Fitting a helical minibinder to sigma-70 region 4

A helical surface that mixes hydrophobic side chains with charged ones sets a binder two chemical tasks: to bury the former, and to leave the latter with either water or a polar partner. The target here, region 4 of the bacterial transcription factor sigma-70, presents such a surface.

Target sequence: MTSKEYLNQAYRLDKRIKADLEDVENLRALASSVSSPRFDIERVQTSRNHEASFVRSLTKIMDLEAKINDELTLLISLKEQMLEMISELENMDEQMVLRYRYLKNMTWEEIGRELHAGKTTIIRWHEKAIKNAVLPENPIWL

Starting binder: DELQDLFAAFFFVFLSALLLLYDILFNVFDDDDDDGDSSSDTIETLRRFIRFFRGFLRVFRRFLRRVERRERRRRRRR

The two are predicted to dock like this:
């Protein structure tokens, strides 16, 4: 287990949360569409199937929302631990590169603009930062 | 009718709450604002909201199970 692997966990979890949020939005939009067609097919036998389908859709949404809630709890705890790890670095450039990269999910180019340094310099600072970083005693491992 | 009420609660409470929590979480760790104690209080408040929301999701899930059981009884009856 490396410091880079540990720090990358936040980025991967963030991407998963974003994807899960999009899935909730898509399922919600589909559930709204089912409600609209109910007006058109109210006089049709399938209205009971519509209600069962709507309830199943809500159940899927609720399960995803519970998952997102658990993922948010994990992300907070992970980012808190990461910030403590990063704050122990003595070199400020190394700290800022790790913060921008792993807490703010910035690209090398974006970090270079913020720190007024070339991409090559940012990558070199990142390499030094990873070497100097000390994993927390009880690292959160997803 | 019941489905409409359920959908309104879903829209107004659940998705909006998750989007807000996610947004707050990102702003908390976007530390350009240097109110150190403010950030710590915000994280604690965020954890309370997440815990409260998880409990609320549990209650609503039980409600959905009651609705599902009612539909199963209707189907068995014919």
């Amino acid at each position: 287990m490396t410091s880079k692997e540990y720090l990358n966990q936040a980025y991967r979890l963030d991407k998963r949360i974003k994807a899960d949020l999009e899935d909730v939005e898509n399922l919600r939009a589909l559930a709204s569409s089912v409600s609209s067609p109910r007006f058109d097919i109210e006089r049709v036998q399938t209205s009971r199937n519509h209600e069962a389908s709507f309830v199943r859709s809500l159940t899927k949404i609720m399960d995803l929302e519970a998952k997102i809630n658990d993922e948010l709890t994990l992300l907070i705890s992970l980012k808190e631990q990461m910030l403590e790890m990063i704050s122990e670095l003595e070199n400020m450039d190394e700290q800022m590169v790790l913060r921008y990269r792993y807490l703010k999910n910035m690209t090398w180019e974006e970090i270079g603009r913020e720190l007024h340094a070339g991409k090559t310099t940012i990558i070199r600072w990142h390499e030094k930062a990873i070497k100097n970083a000390v994993l927390p005693e009880n690292p959160i491992w997803l | 009718d019941e489905l409409q009420d359920l959908f309104a609660a879903f829209f107004f409470v659940f998705l909006s709450a998750l989007l807000l929590l996610y947004d707050i979480l990102f702003n908390v760790f976007d530390d350009d604002d240097d109110d150190g104690d403010s950030s710590s209080d915000t994280i604690e408040t965020l954890r309370r909201f997440i815990r409260f929301f998880r409990g609320f999701l549990r209650v609503f899930r039980r409600f959905l199970r009651r609705v599902e059981r009612r539909e199963r009884r209707r189907r068995r009856r014919r």

All structures are models, and every gain, loss or lack of change is a computed estimate rather than a measurement. The binder lays two helices, joined by an acidic loop, along the target. Each mutant is compared with the parent, the best design up to that point, and substitutions always refer to the binder.

The first mutant combines L25->Y in helix 1 with D31->G in the loop, and the result is a large predicted loss. Y25 keeps the leucine's contacts with target L75 and I76 and adds a hydrogen bond to target K79, while the backbone of G31 bonds to target K104. However, binder F14, Y22 and F29 each give up a contact. The new hydrogen bonds may come at the expense of fit along helix 1.

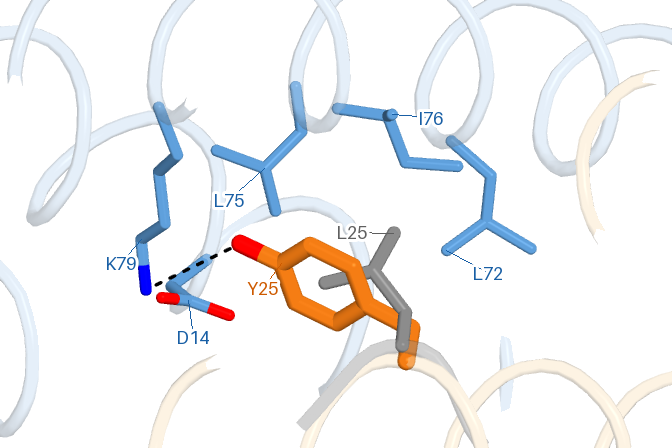
L25->Y beside target L75, I76 and K79, with the old side chain in gray, the new one in orange and target residues in blue. In every panel, a dashed line is a polar contact in that particular model; a bond that most other predictions lack is treated as absent in the text.

L3->M with R47->N also brings a large predicted loss. In the parent, L3 rests on target F54, while R47 in helix 2 lies across target I76, hydrogen-bonds to S77 and forms a salt bridge with E80. Asparagine has neither arginine's reach nor its charge, a plausible cause, but the mutant cannot be placed reliably enough to read its contacts.

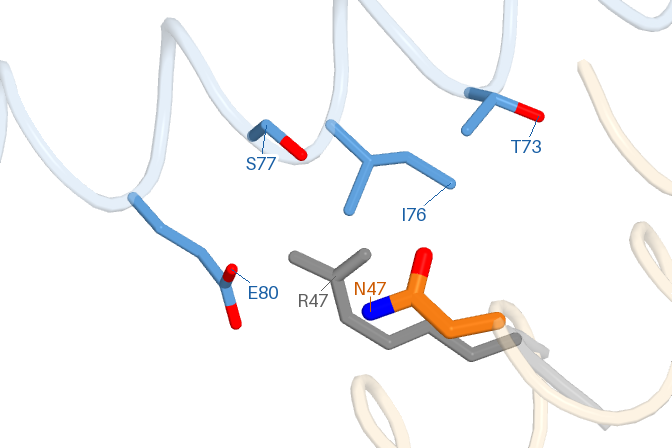
R47->N with target T73, I76, S77 and E80.

Pairing L6->M with D30->W gives a predicted loss. Position 6 has no lasting contact with either side chain. At the end of helix 1, W30 still touches target K104 but cannot form the aspartate's salt bridge, which suggests that charge matters more than bulk here.

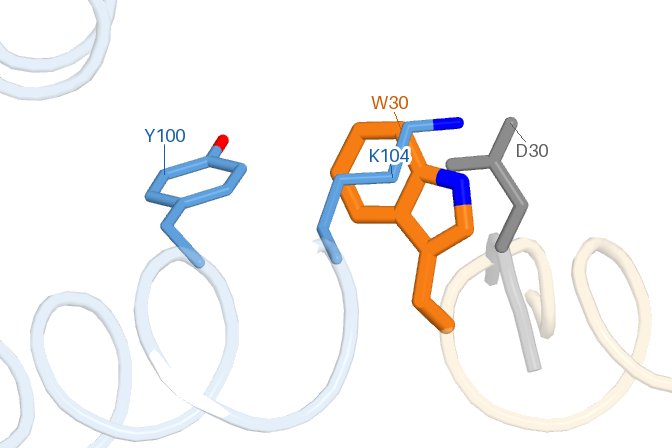
D30->W with target Y100 and K104.

L25->V and L57->Y together leave the prediction about the same, and the parent stays. Valine still reaches target L75 and I76, so a smaller aliphatic residue seems acceptable. In helix 2, Y57 retains target M62 and A66 but loses E65, offering no evident return for its larger ring.

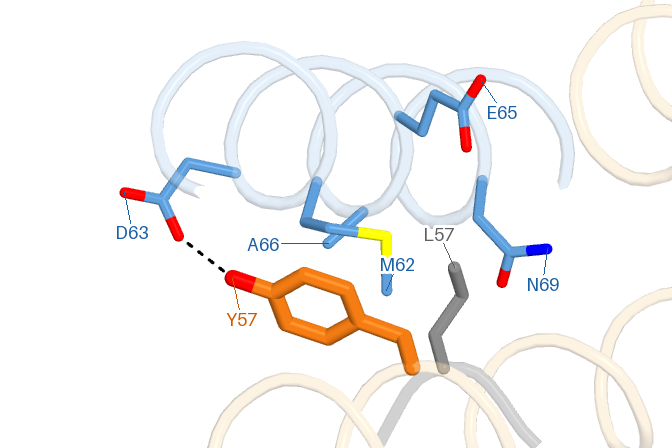
L57->Y with target M62, D63, E65, A66 and N69.

A predicted loss follows from R54->E with E68->N, both in helix 2. R54 lies along target A66 and N69 and pairs with D70; glutamate replaces that attraction with two neighboring negative charges. The shorter N68 loses both the contact with target V55 and the hydrogen bond to T59. Either substitution could be responsible.

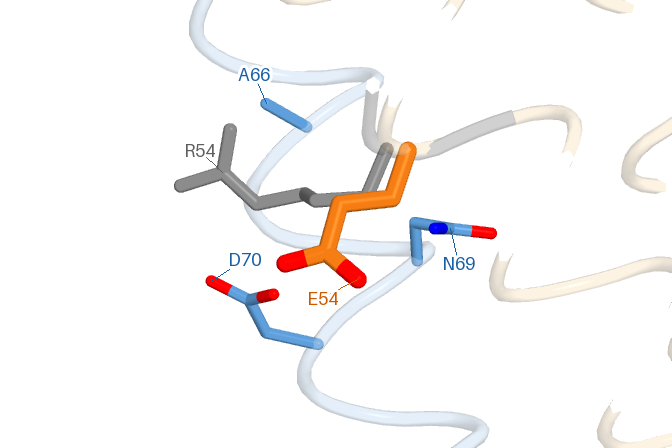
R54->E with target A66, N69 and D70.

For F10->A with L46->Q, the predicted loss is large. F10 has no persistent target contact in the parent, whereas L46 sits against target I76, a poor partner for a polar amide. Removing these hydrophobic residues might also loosen the binder's own fold, but the modelled complex is too uncertain to tell.

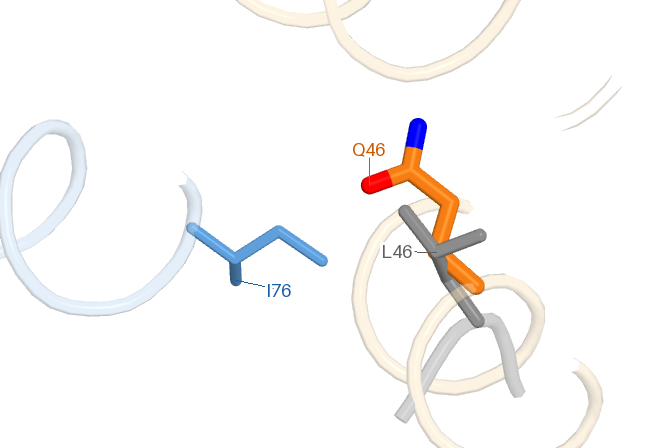
L46->Q with target I76.

I43->T, combined with L57->Y, produces a large predicted loss. Y57 makes the same contacts as in the earlier neutral mutant, so suspicion falls on position 43 in helix 2. Threonine is smaller and more polar than isoleucine, yet it still touches target E80, and the contacts alone do not explain the drop.

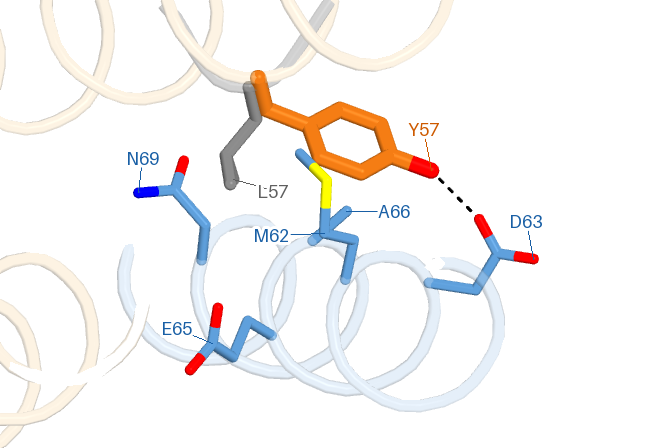
L57->Y with target M62, D63, E65, A66 and N69.

The neighboring substitutions F53->S and R54->V yield a large predicted loss. S53 hydrogen-bonds to target N69, which the phenylalanine only grazed, but V54 gives up target A66 and the salt bridge to D70. Binder F14, Y22 and L46 also lose hydrophobic contacts. Both replacements of R54 remove the same ion pair and accompany a loss, consistent with a need for positive charge there.

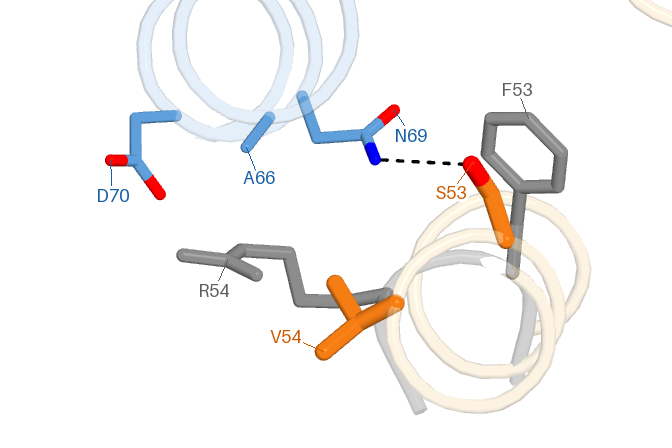
F53->S and R54->V with target A66, N69 and D70.

A8->Q with I50->L gives a predicted gain. In helix 1, Q8 reaches target S32, where alanine had no regular partner. In the middle of helix 2, L50 preserves the backbone hydrogen bond with target N69 and the contact with L72, and now also nestles against N69 and T73. Leucine branches farther from the backbone than isoleucine and suits helices better, which may improve the fit. The credit cannot be divided, and both substitutions pass into the new parent.

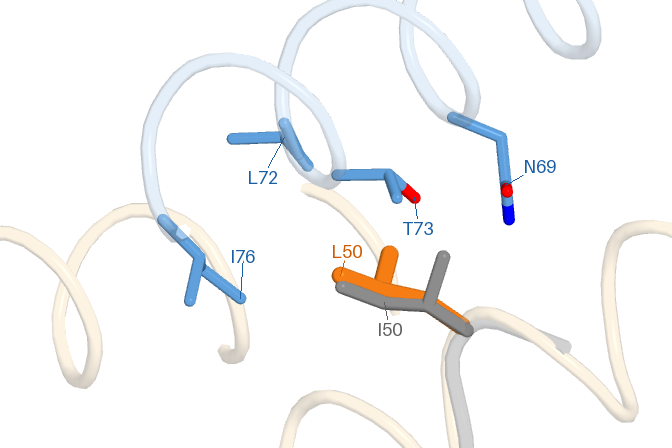
I50->L with target N69, L72, T73 and I76.

Near the C terminus, R75->A with R78->Q makes no appreciable predicted difference. Alanine removes a positive charge close to target R56, and Q78 hydrogen-bonds to target R48. These changes look favorable, but perhaps count for little at an exposed, mobile end. Neither is kept.

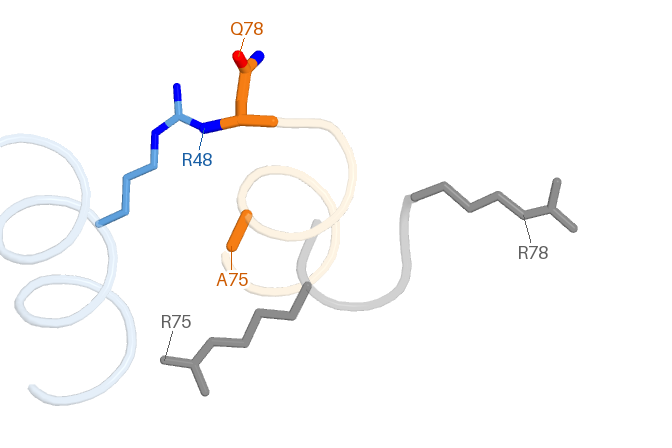
R75->A and R78->Q with target R48, the old binder laid onto the new pose.

Combining L50->Q with L64->Y leads to a large predicted loss. The parent's leucines cover target L72 and L58 respectively. Glutamine would bring a polar group to the first site and tyrosine might crowd the second, although no dependable model of the complex emerges to test either idea.

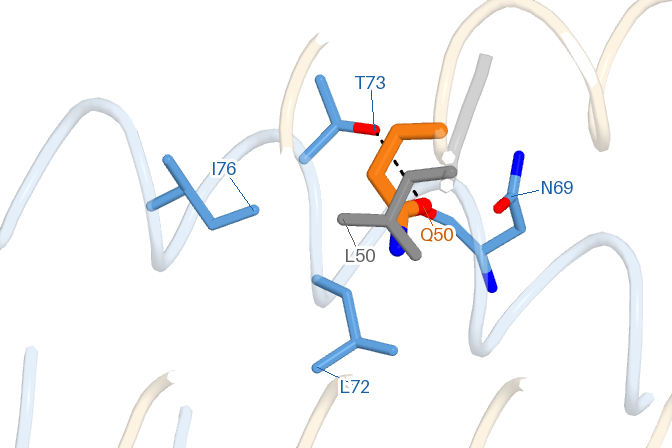
L50->Q with target N69, L72, T73 and I76.

R47->Y and F60->K together register a predicted loss. Y47 touches target T73 and I76 and hydrogen-bonds to S77 and E80, but the arginine's salt bridge is gone. K60, in helix 2, stays against target M62 and gains a salt bridge to E65, while binder R61 loses contact with target D63. The new polar interactions apparently do not repay the loss of a charge at 47, an aromatic ring at 60, or both.

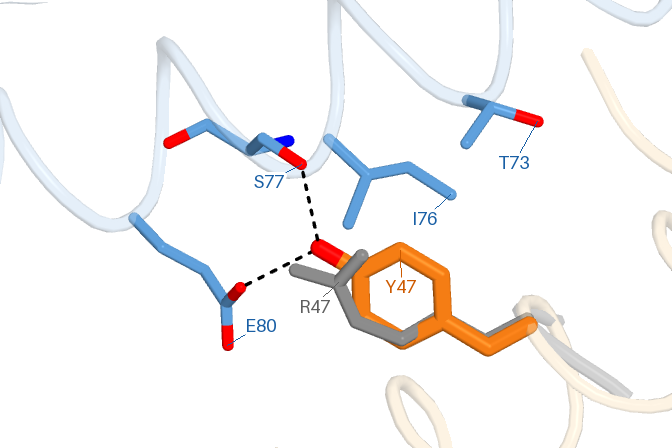
R47->Y with target T73, I76, S77 and E80.

With F29->L and L50->F comes a large predicted loss. Near the end of helix 1, L29 keeps target K79 but no longer reaches E80. F50 retains target N69 and L72 while trading T73 for I76, and binder Y22 slips off target L21. A rigid ring at 50 may shift the helices, though the shrinkage at 29 could matter as much.

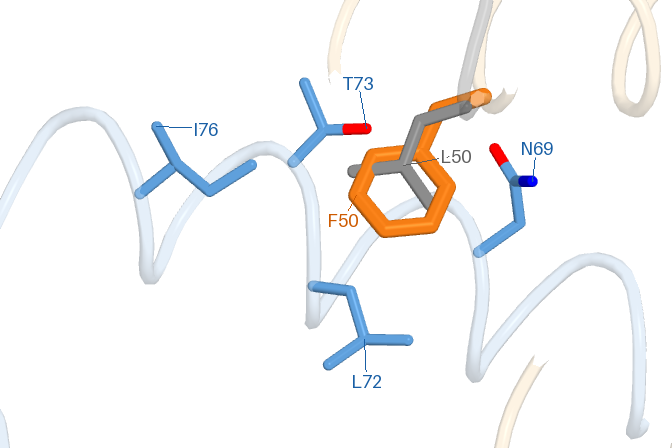
L50->F with target N69, L72, T73 and I76.

The helix 1 pair F11->I and F14->L delivers a predicted gain. In the current parent, F11 lies on target L58 and M62; isoleucine keeps both and adds R28 and I61. L14 settles on target M62, whereas F14 only brushed E65, and binder L18 gains target N69. Smaller aliphatic side chains may let the helix seat more closely on this hydrophobic patch. Both substitutions are carried forward.

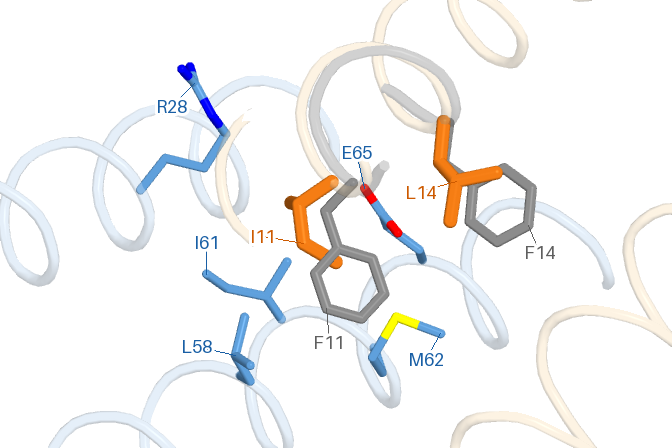
F11->I and F14->L with target R28, L58, I61, M62 and E65.

Q4->A with F60->K shows a large predicted loss. Near the start of helix 1, alanine still touches target F54 but forfeits the glutamine's hydrogen bond to H50. K60 now makes only marginal contact with target M62, and binder L14 and L57 lose that methionine too. Both mutants containing K60 fare worse, hinting that the phenylalanine supports packing around target M62.

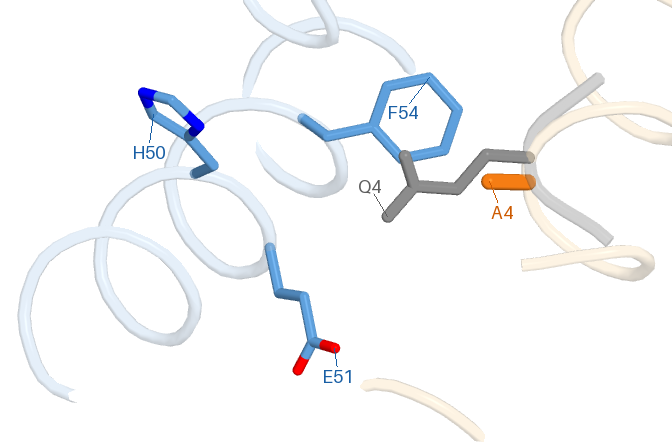
Q4->A with target H50, E51 and F54.

Q4->L with S39->R results in a predicted gain. Leucine also gives up the hydrogen bond to target H50, so that bond seems dispensable, and it offers target F54 more hydrophobic surface than alanine does. At the start of helix 2, R39 reaches target L83 where serine had no stable contact, although its charge lies near target R99. Helix 1 contacts also shift, with binder Q8 gaining target L58 as F7 leaves F54 and L58. The two substitutions enter the parent together, their separate effects unknown.

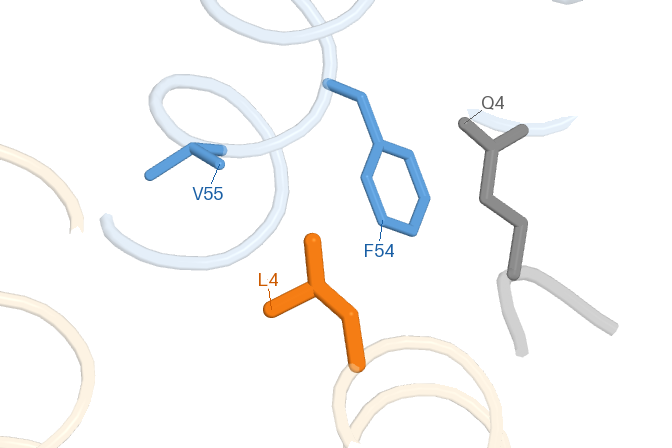
Q4->L with target F54 and V55, the old binder laid onto the new pose.

L25->F alongside R75->A incurs a predicted loss. F25 keeps target L75 and I76 but exchanges L72 for K79, while binder Y22 loses its packing against target D14 and binder L46 leaves target I76. Position 75 makes no lasting contact, and its alanine appeared in a neutral mutant earlier, so the ring at 25 is the likelier cause.

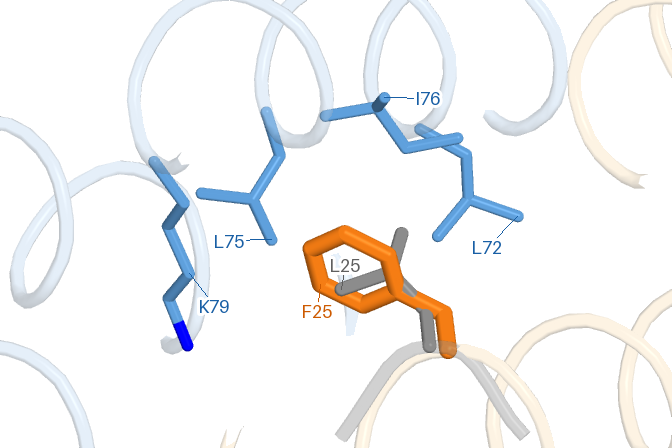
L25->F with target L72, L75, I76 and K79.

When L25->F is paired with I43->V, the predicted loss is large. F25 makes the same exchange, binder Y22 again loses packing against target D14, and binder L15 leaves target R28. V43 still touches target E80. As with threonine, the deeper loss suggests that isoleucine's size matters, for reasons its contacts do not reveal.

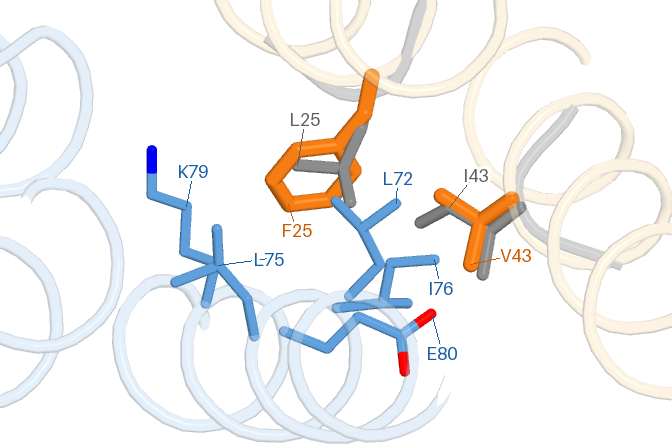
L25->F and I43->V with target L72, L75, I76, K79 and E80.

The best design carries Q4->L, A8->Q, F11->I, F14->L, S39->R and I50->L. It shows a large predicted gain over the starting binder, and its interface is modelled with confidence.

Final binder: DELLDLFQAFIFVLLSALLLLYDILFNVFDDDDDDGDSRSDTIETLRRFLRFFRGFLRVFRRFLRRVERRERRRRRRR

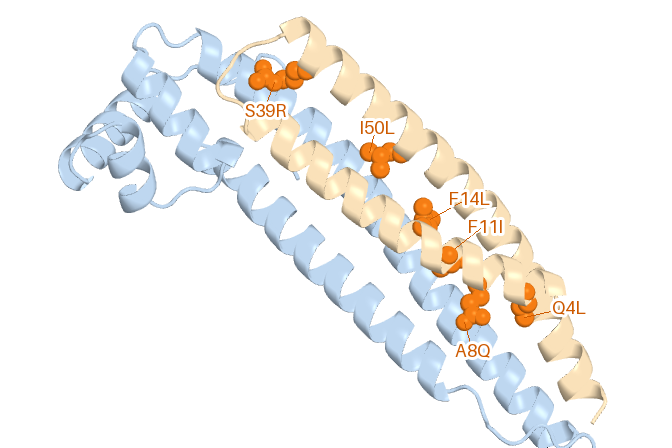
The final complex, with the target in pale blue, the binder in pale orange and side chains that differ from the start as orange spheres.

For this target, the predictions favor aliphatic side chains along the hydrophobic stripe: binder L4 on target F54, I11 on target L58, I61 and M62 with L14 beside it, and L25, L46 and L50 around target L72, L75 and I76. Binder Y22, never varied, spans target D14, I17, K18 and L72. The models also favor keeping F29, I43 and F60, and flanking the stripe with complementary charges: binder D30 for target K104, R47 for target E80 and R54 for target D70.

Because substitutions came in pairs, these preferences remain inferences. The predictions argue against aromatic rings at binder positions 25 and 50, smaller residues at 43, polar replacements for the leucines at 46 and 50, and giving up an established salt bridge. An added hydrogen bond is not in itself a sign of better predicted binding, particularly when neighboring residues lose their packing.